# Nanobody substitutions against a Burkholderiales DUF1289 protein

The target is a DUF1289 domain-containing protein from Burkholderiales.

Target sequence: MSDWGALVLQRLQGEIAALAPGEPVPTPCNSVCRIDPATGWCEGCLRTLDEIAAWRSLDGEARLAVWRELGGRAERPAGGGGPA

Starting nanobody, numbered sequentially: QVQLVESGGGLVQAGGSLRLACIASGRTDDLSEEAWFRQAPGKEREFVAAIWWGGGTTYYGESVKGRFTISRDNAKNTVYLQMNRLKPEDTAVYFCAALSYDYDDDGGREPEAFWGQGTQVTVSS

Structure prediction before any mutation:
């Protein structure tokens, strides 16, 4: 299994980027719903628990905004253990 | 569909201990993980500890590792946070959180997340 951040970026650059206008925005969930102790986010999808709680009530634009935020997190994780 | 209620907060002197409880009710069958977060005034909410329902594996934030212990009483649907050697820096509102999957629905792979209302912990010097 590759890095979960890499999977998020792959989906963002592929299936999300290819969405037609009005097409349903798929969930970021990768069936790995564990809290990452380093970040406090979901390990598999990189969402905060607030974002998960809100997902069902978001419209398509808001869901896409969440996806864009995930892309940023995947490239530069908050509180990261790597060099700054 | 899941309600989380925290208790056990209060005022305690530095070096002291407190035990928080989080009671889950409602549709708890699909809960996969419960956690504690905290938020001090003017700061972002910070991960504290989590416990996996399946195997009971525990995880801790670096600032509390070695001092706090998370545990679960499955018979009571209650998760505890034992906080020892408390410091003024531990002062915050502590929130219980839970994640759940709907494993009964082939098309419903989006998890749910739930928050409690929070309980204040104040550590005086």
């Amino acid at each position: 299994m590759s890095d979960w951040g890499a999977l998020v970026l792959q989906r963002l650059q592929g299936e999300i980027a290819a969405l037609a206008p009005g097409e349903p925005v798929p969930t970021p969930c990768n069936s790995v719903c564990r809290i990452d102790p380093a970040t406090g986010w979901c390990e598999g999808c990189l969402r905060t628990l607030d974002e998960i709680a809100a997902w069902r009530s978001l419209d398509g634009e808001a869901r896409l905004a969440v996806w864009r935020e995930l892309g940023g997190r995947a490239e530069r994780p908050a509180g990261g253990g790597g060099p700054a | 569909q899941v309600q989380l209620v925290e208790s056990g907060g209060g005022l305690v002197q530095a070096g002291g201990s407190l035990r928080l409880a989080c009671i889950a009710s409602g549709r708890t069958d699909d809960l996969s993980e419960e956690a504690w977060f905290r938020q001090a005034p003017g700061k972002e909410r910070e991960f504290v500890a989590a416990i996996w329902w399946g195997g009971g594996t525990t995880y801790y934030g670096e600032s509390v590792k070695g001092r706090f212990t998370i545990s679960r009483d499955n018979a009571k649907n209650t998760v505890y946070l034992q906080m020892n050697r408390l410091k003024p820096e531990d002062t915050a509102v502590y929130f219980c959180a839970a994640l759940s999957y709907d494993y009964d629905d082939d098309g419903g792979r989006e998890p749910e997340a739930f928050w409690g209302q929070g309980t204040q912990v104040t550590v005086s010097s």

All structures and binding outcomes here are computed predictions rather than measurements.

## CDR2 and CDR3 against the target's cysteine-containing loop

Step 1 changes binder Tyr59 to Trp and Leu99 to Ala. Tyr59, in CDR2, hydrogen-bonds to target Arg34 and rests on Pro37, while Leu99, in CDR3, contacts target Ile35 and Ile52. The pair is predicted to be strongly deleterious. No reliable pose emerges, so added bulk at 59 and lost hydrophobic surface at 99 both remain possible causes.

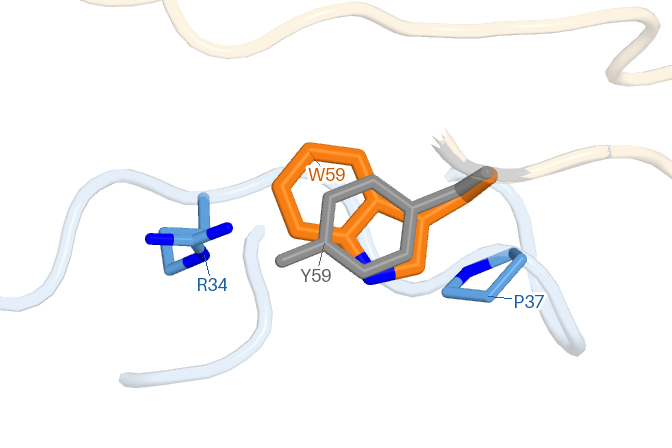
Tyr59 to Trp, overlaid on the earlier pose near target Arg34 and Pro37, with the old side chain gray, the new one orange and target residues blue. In every panel, a dashed line is a polar contact in that particular model; a bond that most other predictions lack is treated as absent in the text.

Step 2 changes Tyr101 to Leu in CDR3, where the ring lies against target Cys29, Ser31 and Cys33. It comes out behind in the prediction. The variant cannot be placed with confidence, but leucine may be a poor stand-in for a broad, flat ring.

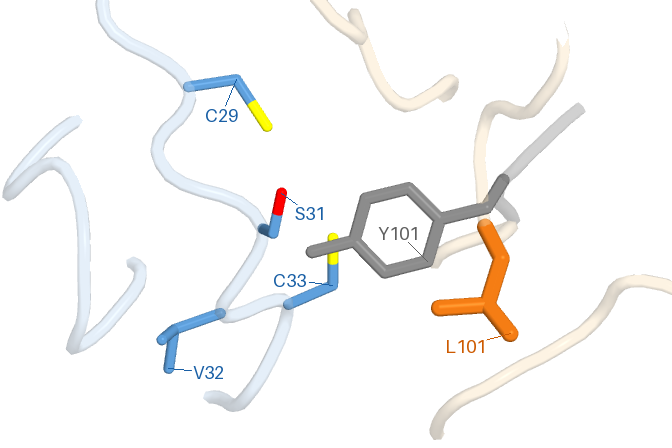
Tyr101 to Leu beside target Cys29, Ser31, Val32 and Cys33.

Step 3 combines Tyr59 to Arg, at the contact with target Arg34 and Pro37, and Ala113 to Val, where CDR3 meets target Leu49, Ile52 and Ala53. The combination is predicted to be deleterious. Arg59 hydrogen-bonds to the target's Ile35 backbone but brings positive charge near Arg34. Val113 keeps alanine's partners, while binder Trp115 loses its hydrogen bond to target Asp50. Either charge repulsion or crowding at the helix could be responsible.

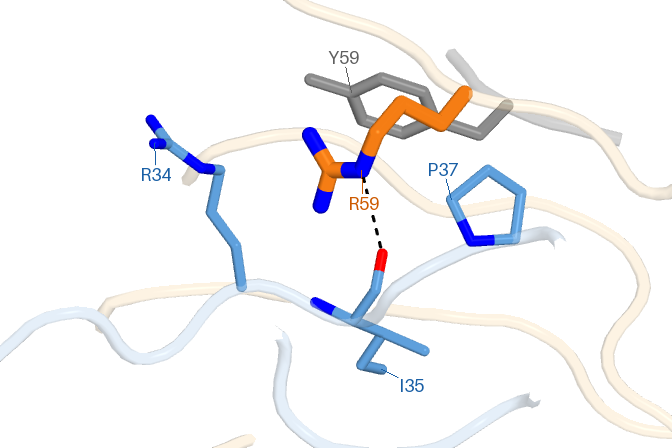
Tyr59 to Arg beside target Arg34, Ile35 and Pro37.

Step 4 changes Tyr59 to Leu alone, again replacing the ring next to target Arg34 and Pro37. The prediction puts it far behind. There is no trustworthy pose to inspect, though leucine's side chain cannot supply tyrosine's hydrogen bond, which may matter here.

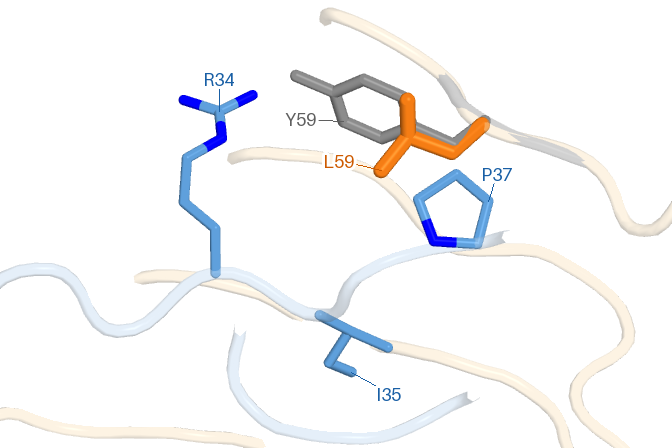
Tyr59 to Leu, overlaid on the earlier pose near target Arg34, Ile35 and Pro37.

In step 5, the substitution is Arg109 to Pro, at a CDR3 residue that only grazes target Cys29. It is predicted to be deleterious. The binding geometry becomes uncertain, and so faint a contact explains little. Proline's restricted backbone may disturb the shape of the loop.

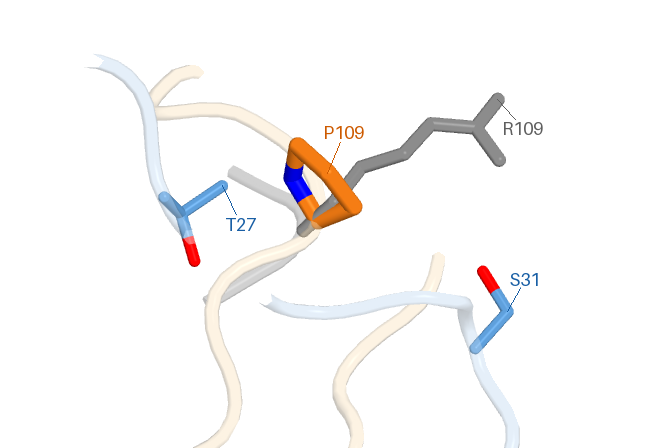
Arg109 to Pro near target Thr27 and Ser31.

Step 6 changes Pro111 to Met, replacing a CDR3 ring nestled among target Cys29, Cys33 and Ile52. This comes out behind in the prediction. Methionine retains only Cys33, and the binder's neighboring Glu110 loses its contacts with target Arg56. Proline probably both fits this spot and positions its neighbor.

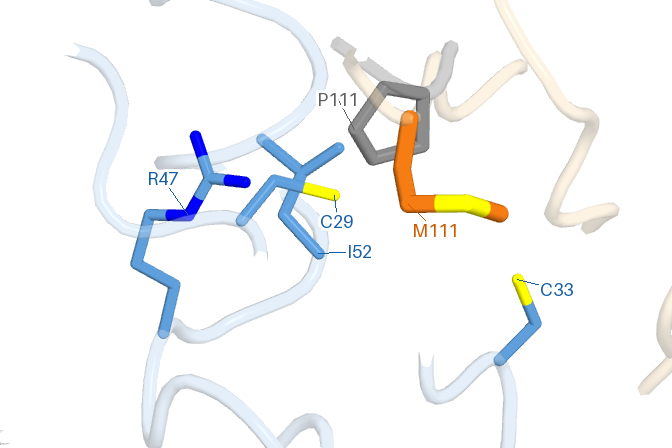
Pro111 to Met among target Cys29, Cys33, Arg47 and Ile52.

Step 7 changes Leu99 to Ile, where CDR3 touches target Ile35 and Ile52. The substitution is predicted to be beneficial, and this variant replaces the starting sequence as the working design. Ile99 keeps target Ile35 and trades Ile52 for Cys33 and Leu49. The two side chains are equal in size and similarly hydrophobic, so the gain likely reflects shape: isoleucine branches closer to the backbone.

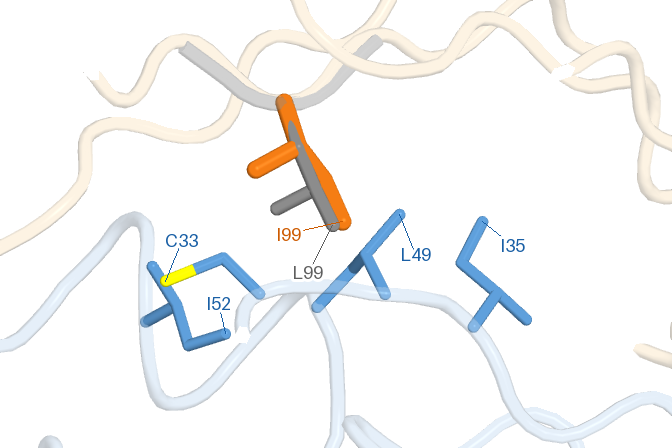
Leu99 to Ile among target Cys33, Ile35, Leu49 and Ile52.

## Around target Ser31, Cys33 and Arg34

Step 8 makes Tyr101 to Leu on the Ile99 background, where tyrosine covers target Cys29, Ser31 and Cys33 and also hydrogen-bonds to Ser31. It falls behind the working design in the prediction. Leucine reaches only Cys33, and binder Tyr103 loses its hydrogen bond to that residue's backbone. The ring appears to provide coverage that leucine cannot.

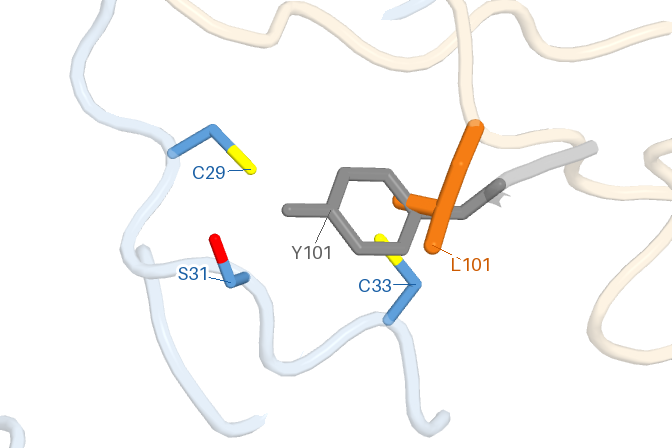
Tyr101 to Leu beside target Cys29, Ser31 and Cys33.

Step 9 changes binder Glu33 to Asp in CDR1. The glutamate lies along target Arg34 and Ile35 and hydrogen-bonds to the Ile35 backbone. The predicted effect is strongly deleterious. Aspartate keeps the charge with one methylene less, so reach may be limiting in this background, but without a dependable pose that is conjecture.

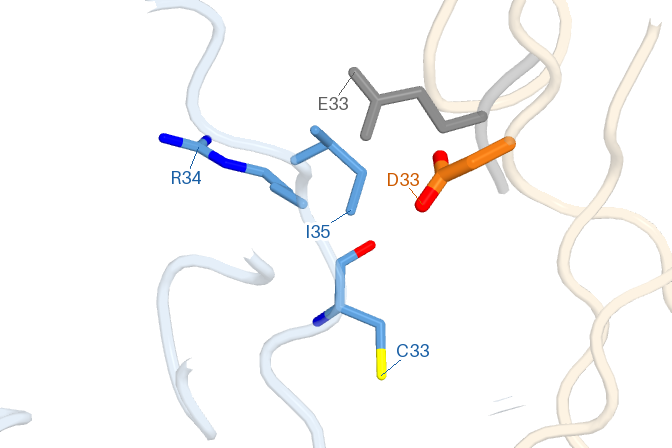
Binder Glu33 to Asp near target Cys33, Arg34 and Ile35.

Step 10 changes Tyr103 to Ile, at a CDR3 residue that hydrogen-bonds to the backbone of target Cys33. The variant comes out behind in the prediction. Ile103 makes no persistent contact with the target, plausibly because it lacks tyrosine's length and hydroxyl.

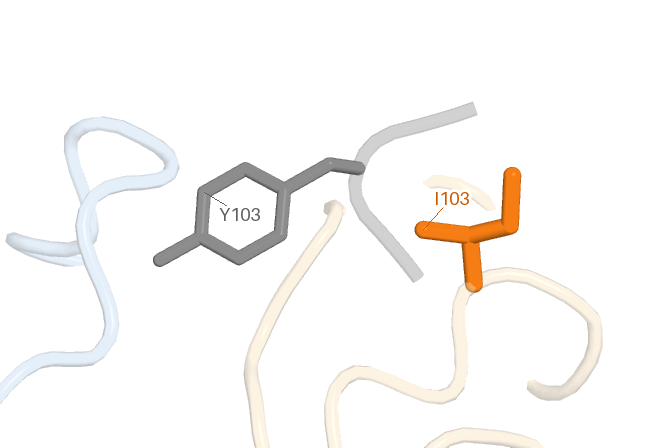
Tyr103 to Ile, with the earlier binder overlaid on the new pose and no target residue near enough to draw.

Step 11 pairs Tyr101 to Asp with Arg109 to Ser. The tyrosine spans target Cys29, Ser31 and Cys33, whereas the arginine just brushes target Thr27 and Cys29. Together they come out far behind in the prediction. Ser109 stays peripheral, Asp101 scarcely reaches target Cys33, and binder Ile99 and Tyr103 both lose their contacts with that cysteine. A small charged group probably suits this patch badly, although the two substitutions cannot be separated.

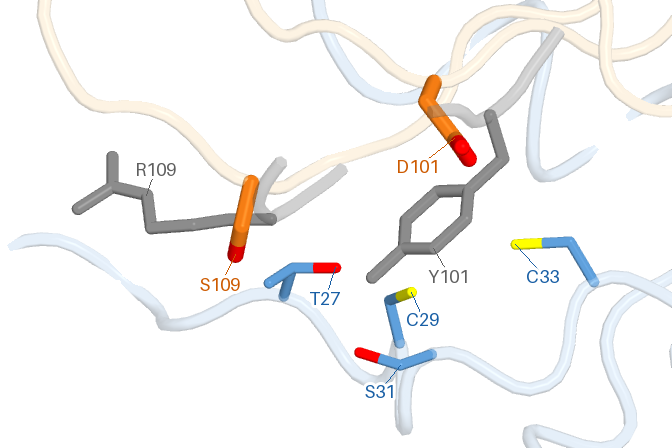
Tyr101 to Asp and Arg109 to Ser near target Thr27, Cys29, Ser31 and Cys33.

Step 12 changes Tyr101 to Phe, removing the hydroxyl from the residue that hydrogen-bonds to target Ser31. It is predicted to be neutral, and the working design keeps tyrosine. Phenylalanine still covers target Cys29, Ser31 and Cys33 without that bond, suggesting that the aromatic ring does most of the work.

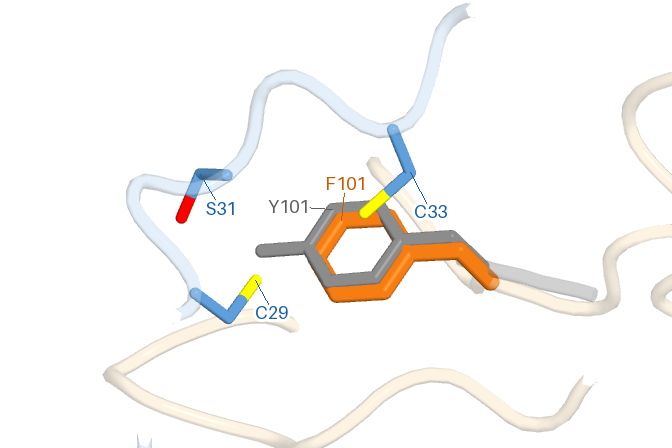
Tyr101 to Phe beside target Cys29, Ser31 and Cys33.

Step 13 combines binder Glu33 to Asp and Tyr59 to Arg. In the working design, Glu33 contacts target Arg34 and Ile35, and Tyr59 touches only target Pro37. The pair comes out ahead in the prediction, and both are carried forward. Asp33 keeps the hydrogen bond to the target's Ile35 backbone, and Arg59 adds its own while lying against Arg34 and Pro37. Binder Ser32 also gains a hydrogen bond to the backbone of target Cys33.

Asp33 alone is predicted to be strongly deleterious, so its effect depends on its partner. Perhaps the aspartate offsets the arginine's charge as both engage the same stretch of backbone. Arg59 is never tested alone, so the credit belongs to the pair.

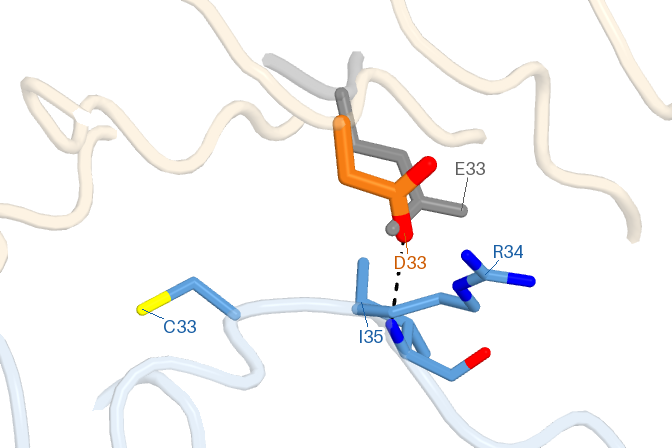
Binder Glu33 to Asp beside target Cys33, Arg34 and Ile35.

Step 14 changes Tyr101 to Arg over target Cys29, Ser31 and Cys33. This is predicted to be deleterious. Arg101 finds no stable contact, and binder Tyr103 loses its bond to target Cys33. A new salt bridge between binder Asp106 and target Arg63 apparently cannot make up for exchanging the ring for a flexible, charged chain.

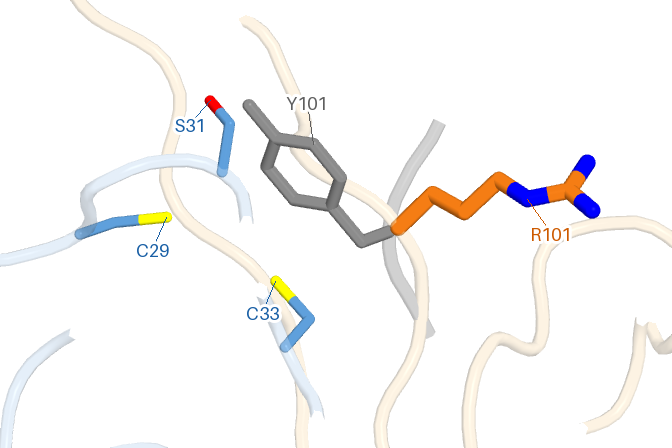
Tyr101 to Arg near target Cys29, Ser31 and Cys33.

Step 15 changes Thr57 to Asp, at a CDR2 position with no consistent target contact. It is predicted to be beneficial and joins the working design. Asp57 forms a salt bridge with target Arg34, although binder Tyr103 gives up its bond to target Cys33. The added negative charge likely helps by pairing with Arg34, and may also ease that residue's closeness to binder Arg59.

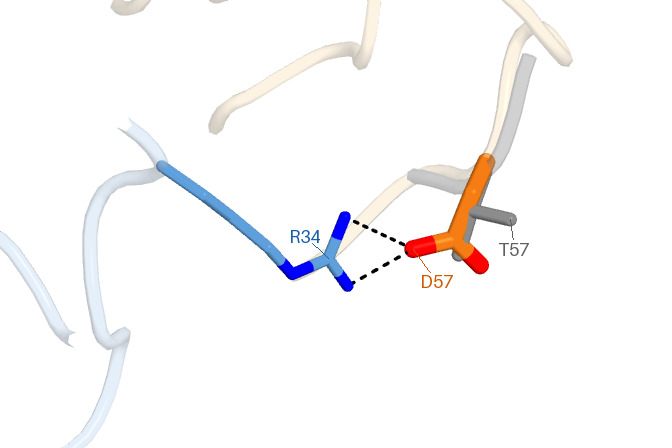
Thr57 to Asp beside target Arg34.

## CDR3 between target Cys29 and Arg56

Step 16 changes Glu110 to Leu. This CDR3 glutamate forms a salt bridge with target Arg47, hydrogen-bonds to Thr27 and leans on Trp55 and Arg56, with a backbone hydrogen bond to Arg56 as well. The variant lands far behind in the prediction. Leu110 touches only Thr27, while binder Glu112 picks up a salt bridge with target Arg56. Losing the carboxylate that ties this polar network together is the likely cause.

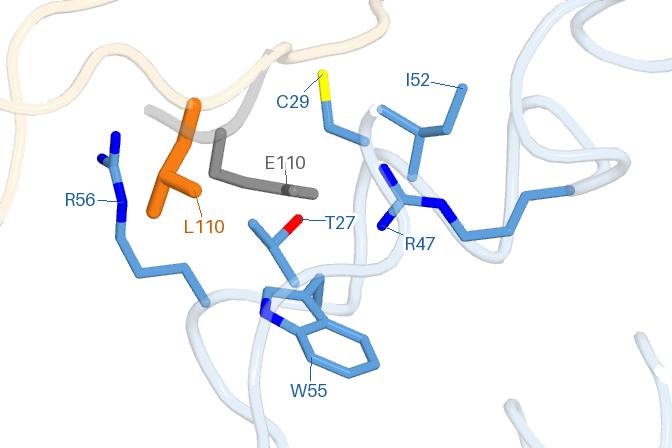
Glu110 to Leu among target Thr27, Cys29, Arg47, Ile52, Trp55 and Arg56.

Step 17 changes Pro111 to Ser. Here the proline sits against target Cys29, Cys33 and Ile52, and its backbone hydrogen-bonds to Arg56. The substitution is predicted to be strongly deleterious. Serine makes only glancing contacts, and binder Tyr101 and Glu110 each lose part of their hold. Taken with the methionine result, this suggests that the site favors a compact, rigid, nonpolar residue.

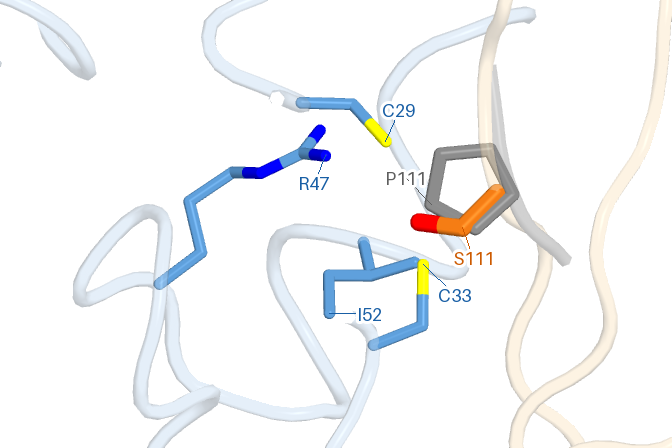
Pro111 to Ser among target Cys29, Cys33, Arg47 and Ile52.

Step 18 makes Tyr101 to Leu in the current working design, where the ring still spans target Cys29, Ser31 and Cys33. It comes out behind in the prediction. Leu101 has no lasting contact with the target, consistent with a preference for an aromatic ring across these backgrounds.

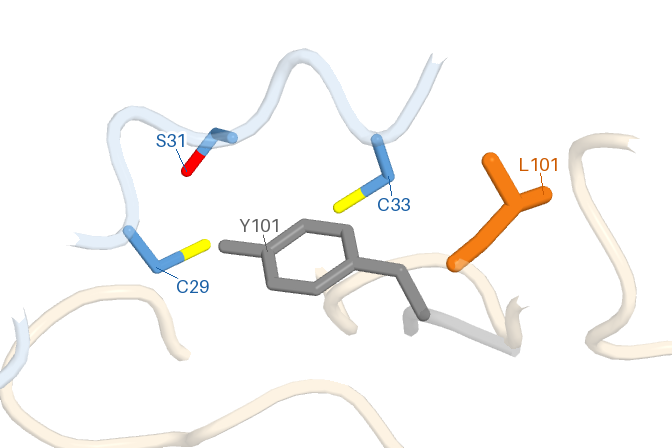
Tyr101 to Leu near target Cys29, Ser31 and Cys33.

## The whole interface

The best design carries Glu33 to Asp, Thr57 to Asp, Tyr59 to Arg and Leu99 to Ile. It comes out far ahead of the starting nanobody in the prediction, and its interface is modelled with moderate confidence.

Final sequence: QVQLVESGGGLVQAGGSLRLACIASGRTDDLSDEAWFRQAPGKEREFVAAIWWGGGDTRYGESVKGRFTISRDNAKNTVYLQMNRLKPEDTAVYFCAAISYDYDDDGGREPEAFWGQGTQVTVSS

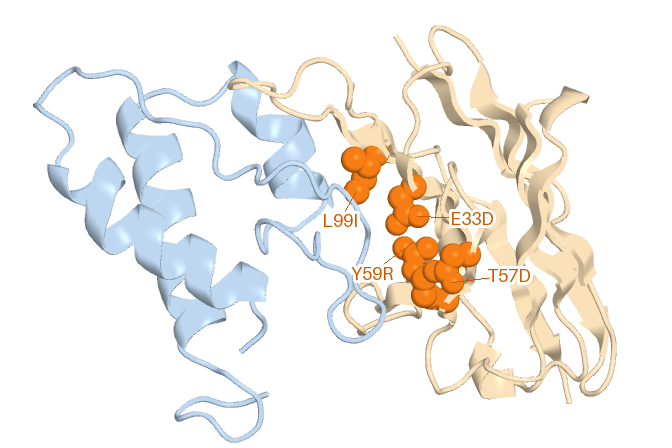
The final complex, with the target pale blue, the binder pale orange and side chains that differ from the start shown as orange spheres.

In CDR3, the predictions favor close nonpolar fit around target Cys29, Cys33 and Ile35: isoleucine at binder position 99, tyrosine or phenylalanine at 101, and proline at 111. They also favor binder Tyr103, which in the final model hydrogen-bonds to the backbone of target Val32.

Around that core, they favor acidic side chains facing the target's arginines, with binder Glu110 at Arg47 and binder Asp57 at Arg34. Binder Asp33 and Arg59 are favored together, both bonding to the target's Ile35 backbone. The framework also contributes in the model, through Phe37, Phe47 and Trp115 against target Ile35 and Leu49 and a salt bridge from Arg45 to target Asp50, though no step tests these positions.

The predictions argue against nonaromatic residues at binder position 101, replacing Glu110 or Pro111, isoleucine at 103, proline at 109, leucine at 59, and Asp33 without Arg59.